# Reading the interface between a minibinder and YedK

The target is the SOS response-associated peptidase YedK from Sphingosinicella: MTAAVHKRAPSERWRDGPGKRAQIVVWEDGAARQRRCKWGLAPREPYGDPISLLRSEGRTIVNPCLIIASEFEVEAGMGSRRKRYSVRLVTDEPFFCFAGMWRPATDEWPEAFAALTTEAGPDVAPYKDRQLAVVRPEDWEDWLRQRRTVAEILRPFPKGSFDIST

The starting design is a minibinder of 74 residues: MTKKEKRMLKRSRKFLAKADKQADLMALRLLESVLTNKGEENIDNKPFASGIKGVLEVVGKIIAKVEKEKAENQ

A model of the two together, with the target as the first chain:
């Protein structure tokens, strides 16, 4: 089991899921702007599943975006002992952001986005090997404007940064 | 209004005060986006939607102030 390849979107607790539309933030015309896109990029193969998650390592990010969240879920364990854990950034803020990428509509697929994943940081690693890529507030602009490398921005958070509960 | 809804508004006001103090236009626009979406999702929840609208009005005023200040410093 890996979160990085799981078809399902992050927890519906923040009210997003694969195939649903959600607001993202992008850099357009010299400013941060909202766009409302489908969660799930076009499948790689005909009749395949939409792509909701992509690994960030070694990937060229053409259309970066920020995806707003208050928590995400991690599913861990094997077989009947699978358990869902709620992961929340330790913060006084009302939200935090995942890194994503988006694509404009084509004749065959609507405007859409996917969330990016990284190798799990120390808080998540006991549960699984991948996590959603969280973007620090000080890095939001540089992420959207591609002013720094993906690896610099999506660097792991130190231990104690996320609260994990059931 | 539920406890969770009250907490979100309280945290949003605190976030807003901090973004205002720092003249952080990116943070202000992200909060604007969050609250706009919440208002749309909760249009039938009038107490919460009204609270969201109130905070959004303040966000808009602060964004205008920050944009004016940044334009004057360029």

The site on YedK spans strands carrying Q23, V25, A32, Q34, R36, L66 and I68, a loop from T91 to F95, and a helix bearing W140, E141 and L144. The binder's helix 1 lies along the loop, while its helix 2 reaches across all three parts. All structures and binding effects described here are computed predictions rather than measurements.

Each variant makes one mutation in the working design, meaning the best design so far.

## Helix 1 and the target loop

What happens when F15→V puts a small branched side chain in place of a ring in helix 1?

The mutation is predicted to impair binding, so F15 stays. Phenylalanine lies against the target's E93, P94, F95 and W140, whereas valine reaches only P94. Binder K18 also loses its salt bridge to target E93, and binder N37 its contact with target Q23. Valine is probably too short to span the gap between the target's loop and helix.

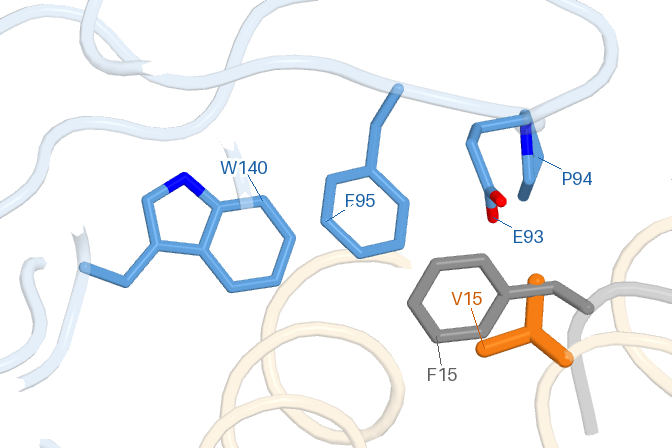
F15→V, with the old side chain in gray, the new one in orange, and target E93, P94, F95 and W140 in blue. The close-ups each come from a single predicted structure, whose polar contacts are dashed; some don't hold up in repeat predictions, and the text doesn't count them.

How does R11→F, one turn earlier in helix 1, compare?

It scores below the working design and is set aside. Arginine rests against target P94, but the phenylalanine variant cannot be placed reliably, so no new contacts explain the result. A flexible, positive side chain may suit this acidic loop better than a rigid ring.

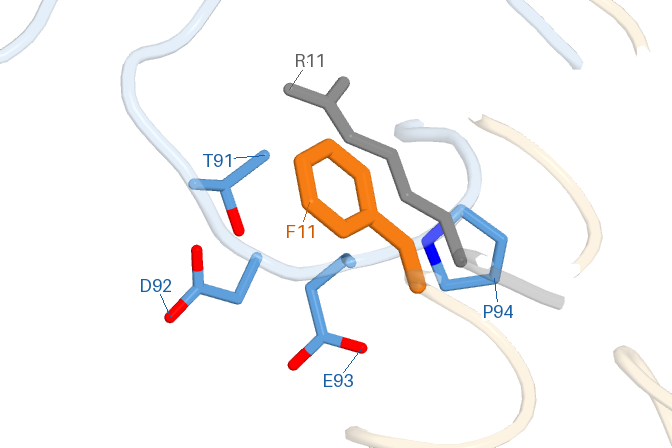
R11→F beside target T91, D92, E93 and P94.

## Helix 2 across the strands and the W140 helix

What does M26→L, an exchange of nonpolar residues in helix 2, do?

It is predicted to improve binding, and L26 enters the working design. Methionine touches target W27, A32, W140, E141 and L144, and leucine keeps W140, E141 and L144. Elsewhere, binder E32 gains a hydrogen bond to target Q34, while binder N37 loses contact with target Q23. Leucine may fit the target helix with less flexibility to give up on binding.

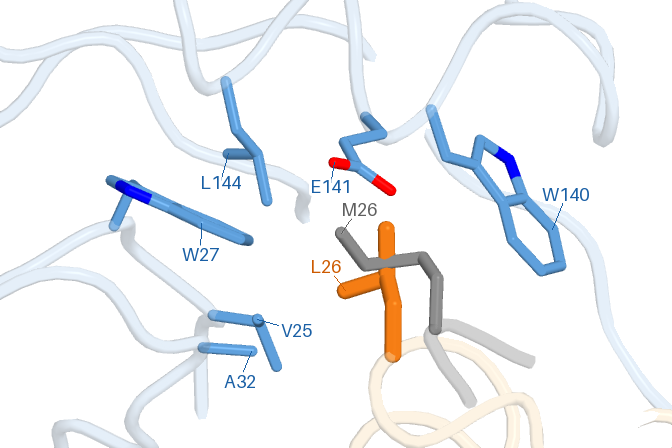
M26→L among target V25, W27, A32, W140, E141 and L144.

And if the same position takes a methyl side chain, with L26→A?

This variant scores far below the working design, which keeps its leucine. Packing against target W140, E141 and L144 gives way to a faint touch on A32 and L144. Binder R11 gains hydrogen bonds to the target backbone at T91, D92 and E93, but binder E40 loses its salt bridge to target R36. Position 26 appears to need the nonpolar bulk that leucine and methionine supply.

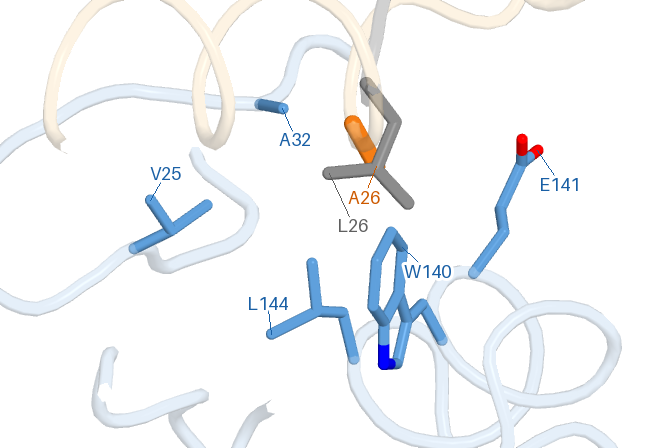
L26→A with target V25, A32, W140, E141 and L144.

How does R29→M, long but uncharged, fare one turn along helix 2?

It is expected to hurt binding greatly, and R29 remains. Arginine leans on target A32, while the methionine variant has no dependable modelled position. That contact alone does not explain so large an effect, though arginine's polar tip may matter.

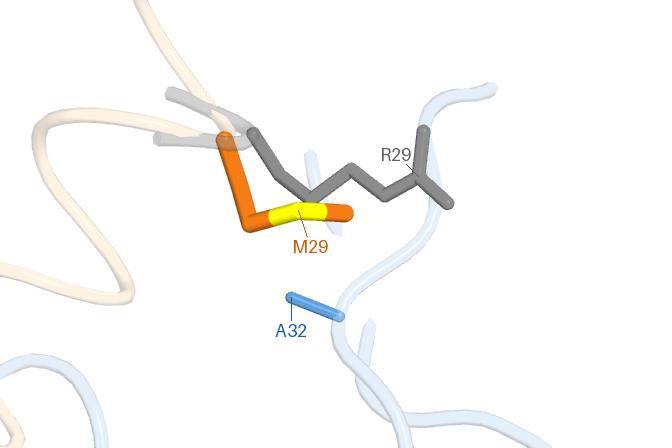
R29→M next to target A32.

What follows when L31→R adds a positive charge to helix 2?

The variant scores far below the working design and is dropped. Leucine only grazes target P94 and F95, and where arginine would sit is uncertain. A charge may be costly beside these nonpolar residues, or leucine may support the binder's own fold.

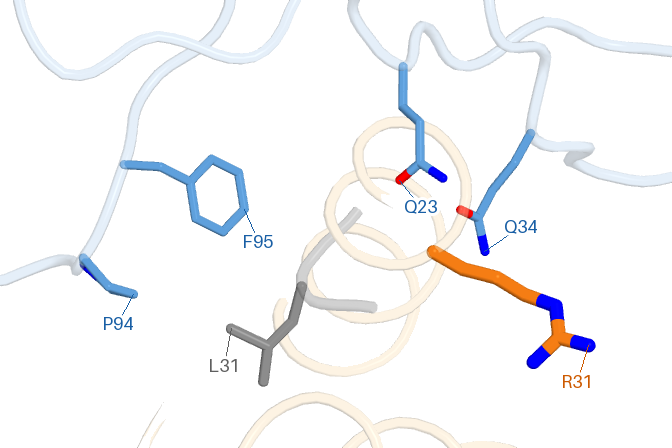
L31→R laid onto the earlier design's pose, with target Q23, Q34, P94 and F95.

Does L30→I, a swap between isomers in helix 2, make a difference?

It is predicted to impair binding, so L30 is retained. Leucine nestles among target V25, L66, I68, F95, C97 and W140, while isoleucine keeps only V25, F95 and W140. Branching nearer the backbone seems to leave part of this hydrophobic pocket unfilled.

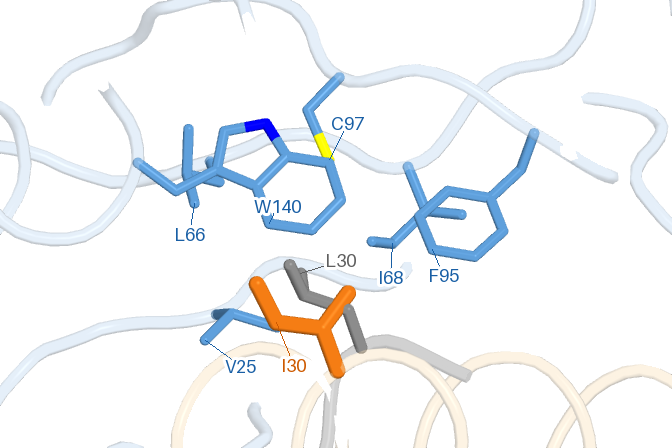
L30→I among target V25, L66, I68, F95, C97 and W140.

What about T36→N, which trades a hydroxyl for an amide farther along helix 2?

This mutation is expected to hurt binding severely and is not kept. Threonine sits against target Q23, and the asparagine variant yields no trustworthy arrangement. The contacts leave the cause open, although asparagine's low preference for helices could contribute.

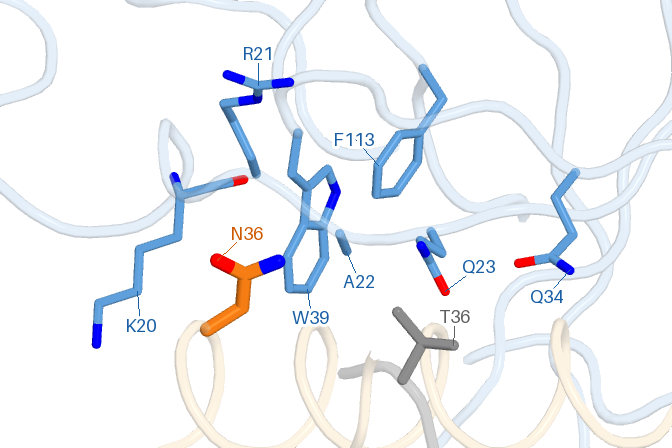
T36→N laid onto the earlier design's pose, near target R21, A22, Q23 and Q34.

How does lysine behave at position 31, in L31→K?

It too scores far below the working design, and L31 stays. In place of leucine's light contact with target P94 and F95, no reliable contacts can be assigned. The arginine and lysine results together suggest that this position tolerates positive charge poorly.

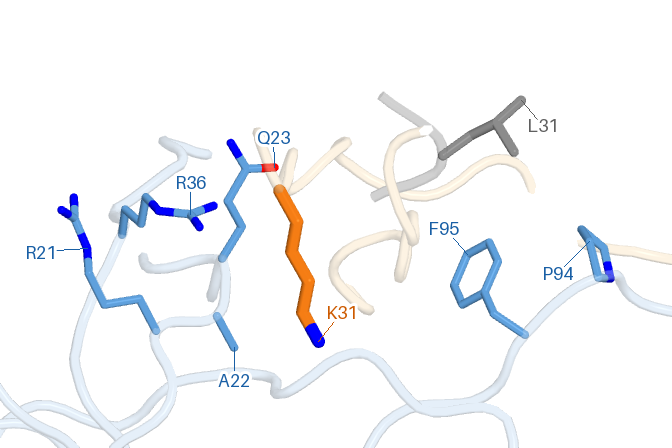
L31→K laid onto the earlier design's pose, near target Q23, R36, P94 and F95.

What comes of enlarging a nonpolar side chain in helix 2 with A27→L?

It is predicted to impair binding sharply, so alanine remains. A27 just brushes target W140, and the leucine variant cannot be positioned with confidence. There may be too little room here for a larger residue.

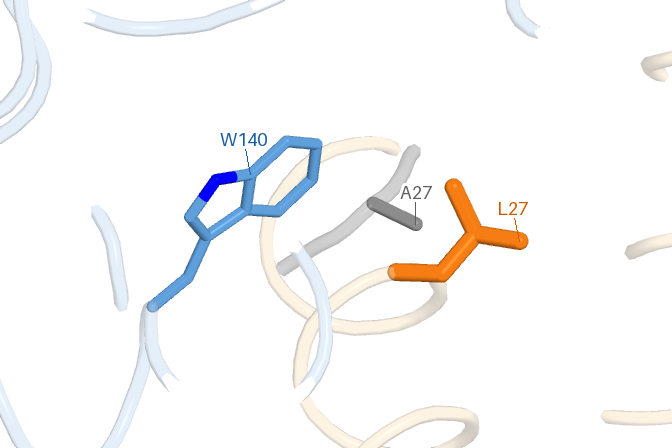
A27→L beside target W140.

What comes of enlarging another, two turns along, with V34→F?

The variant scores far above the working design, and F34 is carried forward with L26. Valine contacts target I68 and F95, and phenylalanine keeps these while also reaching P94. The ring probably covers more of the nonpolar surface between strand and loop.

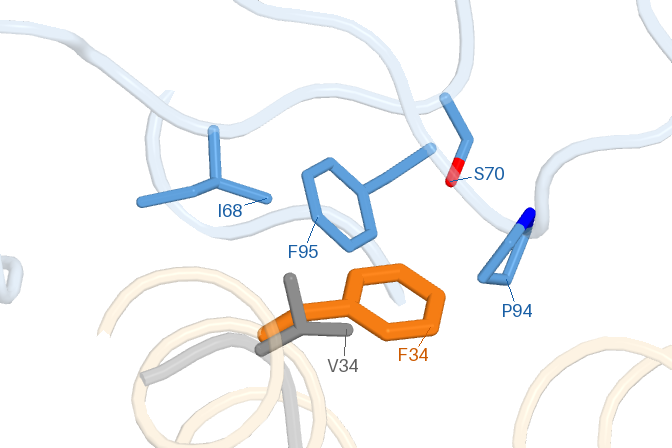
V34→F with target I68, S70, P94 and F95.

## The loop surface and the polar rim

How does S12→I, a polar to nonpolar change in helix 1, turn out?

It scores about level with the working design and is not adopted. Serine skims target P94, whereas isoleucine packs against it, as binder M8 now does. However, binder R11 loses contact with target D92, and binder T36 with target Q23. The gains and losses may cancel.

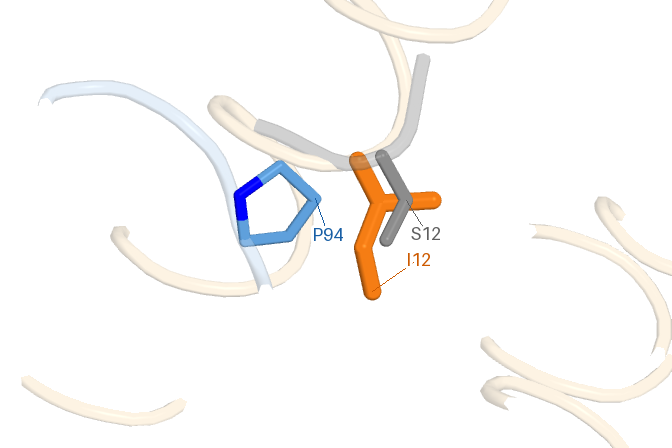
S12→I beside target P94.

What is the effect of reversing a charge in helix 2 with E40→K?

Predicted binding is essentially unchanged, and E40 stays. Glutamate forms a salt bridge with target R36, while lysine puts a like charge near it. The contacts alone would suggest a penalty, but water may screen these charges.

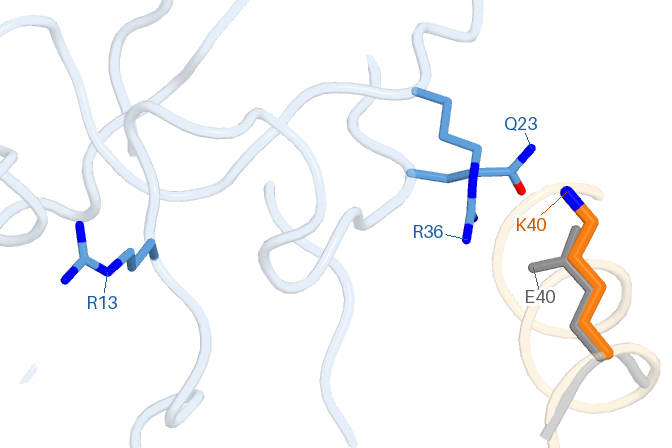
E40→K with target R13, Q23 and R36.

Where does E32→H, which replaces an acid with an imidazole ring in helix 2, leave the design?

It is expected to help binding, and H32 joins the working design. Both side chains lie against target Q34 and hydrogen bond to it. Binder R29 now also packs against Q34 and bonds to it, binder S33 loses its packing there, and binder N37 gains contact with target A22. The benefit may come from this rearrangement of neighbors.

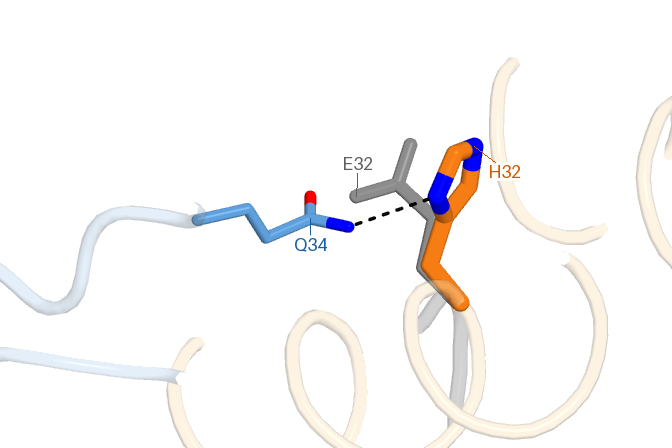
E32→H next to target Q34.

What does N37→M do by placing a flexible nonpolar chain in helix 2?

The variant scores about the same as the working design, so N37 is kept. Asparagine touches target A22 and Q23 and hydrogen bonds to the backbone of Q23. Methionine instead lies against Q23 and I68, apparently trading a polar bond for packing of similar value.

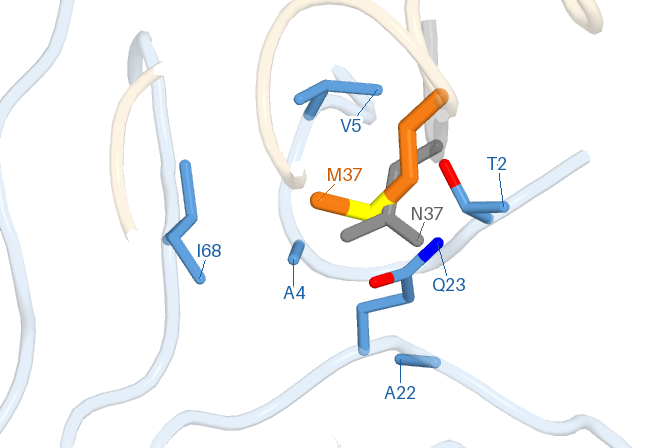
N37→M near target A22, Q23 and I68.

What happens when F15→Y adds a hydroxyl to the ring in helix 1?

Little change in binding is predicted, and F15 remains. Tyrosine preserves the contacts with target E93, P94 and F95 but loses W140. Taken with the valine result, this suggests that covering the loop matters more than reaching W140.

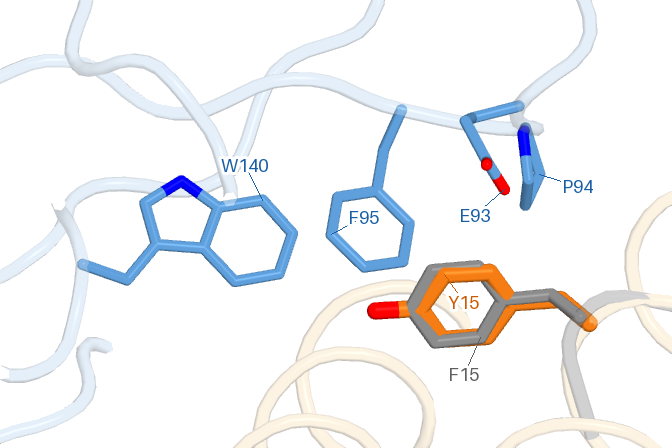
F15→Y with target E93, P94, F95 and W140.

## The interface as a whole

The best design combines M26→L, V34→F and E32→H. It scores far above the start, and its interface is predicted with confidence.

Its sequence is: MTKKEKRMLKRSRKFLAKADKQADLLALRLLHSFLTNKGEENIDNKPFASGIKGVLEVVGKIIAKVEKEKAENQ

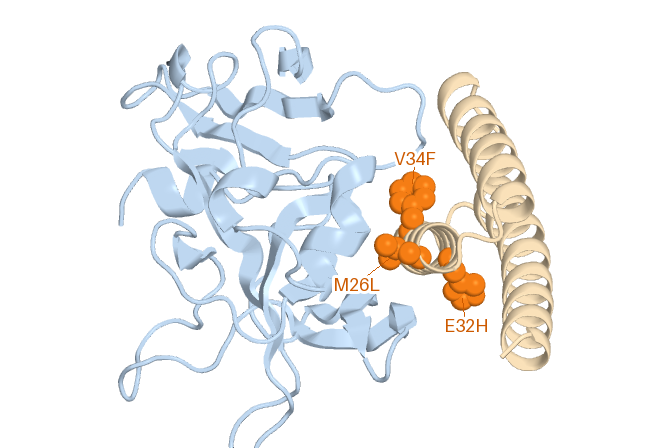
The whole final complex, with the target in pale blue, the binder in pale orange, and side chains that differ from the start as orange spheres.

The predictions favor a binder with a closely fitted nonpolar core: leucine at 26 against the target's W140 helix, leucine at 30 in the pocket around target V25, L66 and F95, and phenylalanine at 34 over target I68, P94 and F95. Position 15 does best with an aromatic ring on the target loop, either phenylalanine or tyrosine.

Around that core, they favor histidine at 32 and arginine at 29 beside target Q34, arginine at 11 along the loop, and threonine at 36 against target Q23. Binder positions 12, 37 and 40 tolerate the alternatives tried.

The changes to avoid, by these predictions, are small side chains at 15 or 26, isoleucine at 30, added bulk at 27 and positive charge at 31, along with phenylalanine at 11, methionine at 29 and asparagine at 36.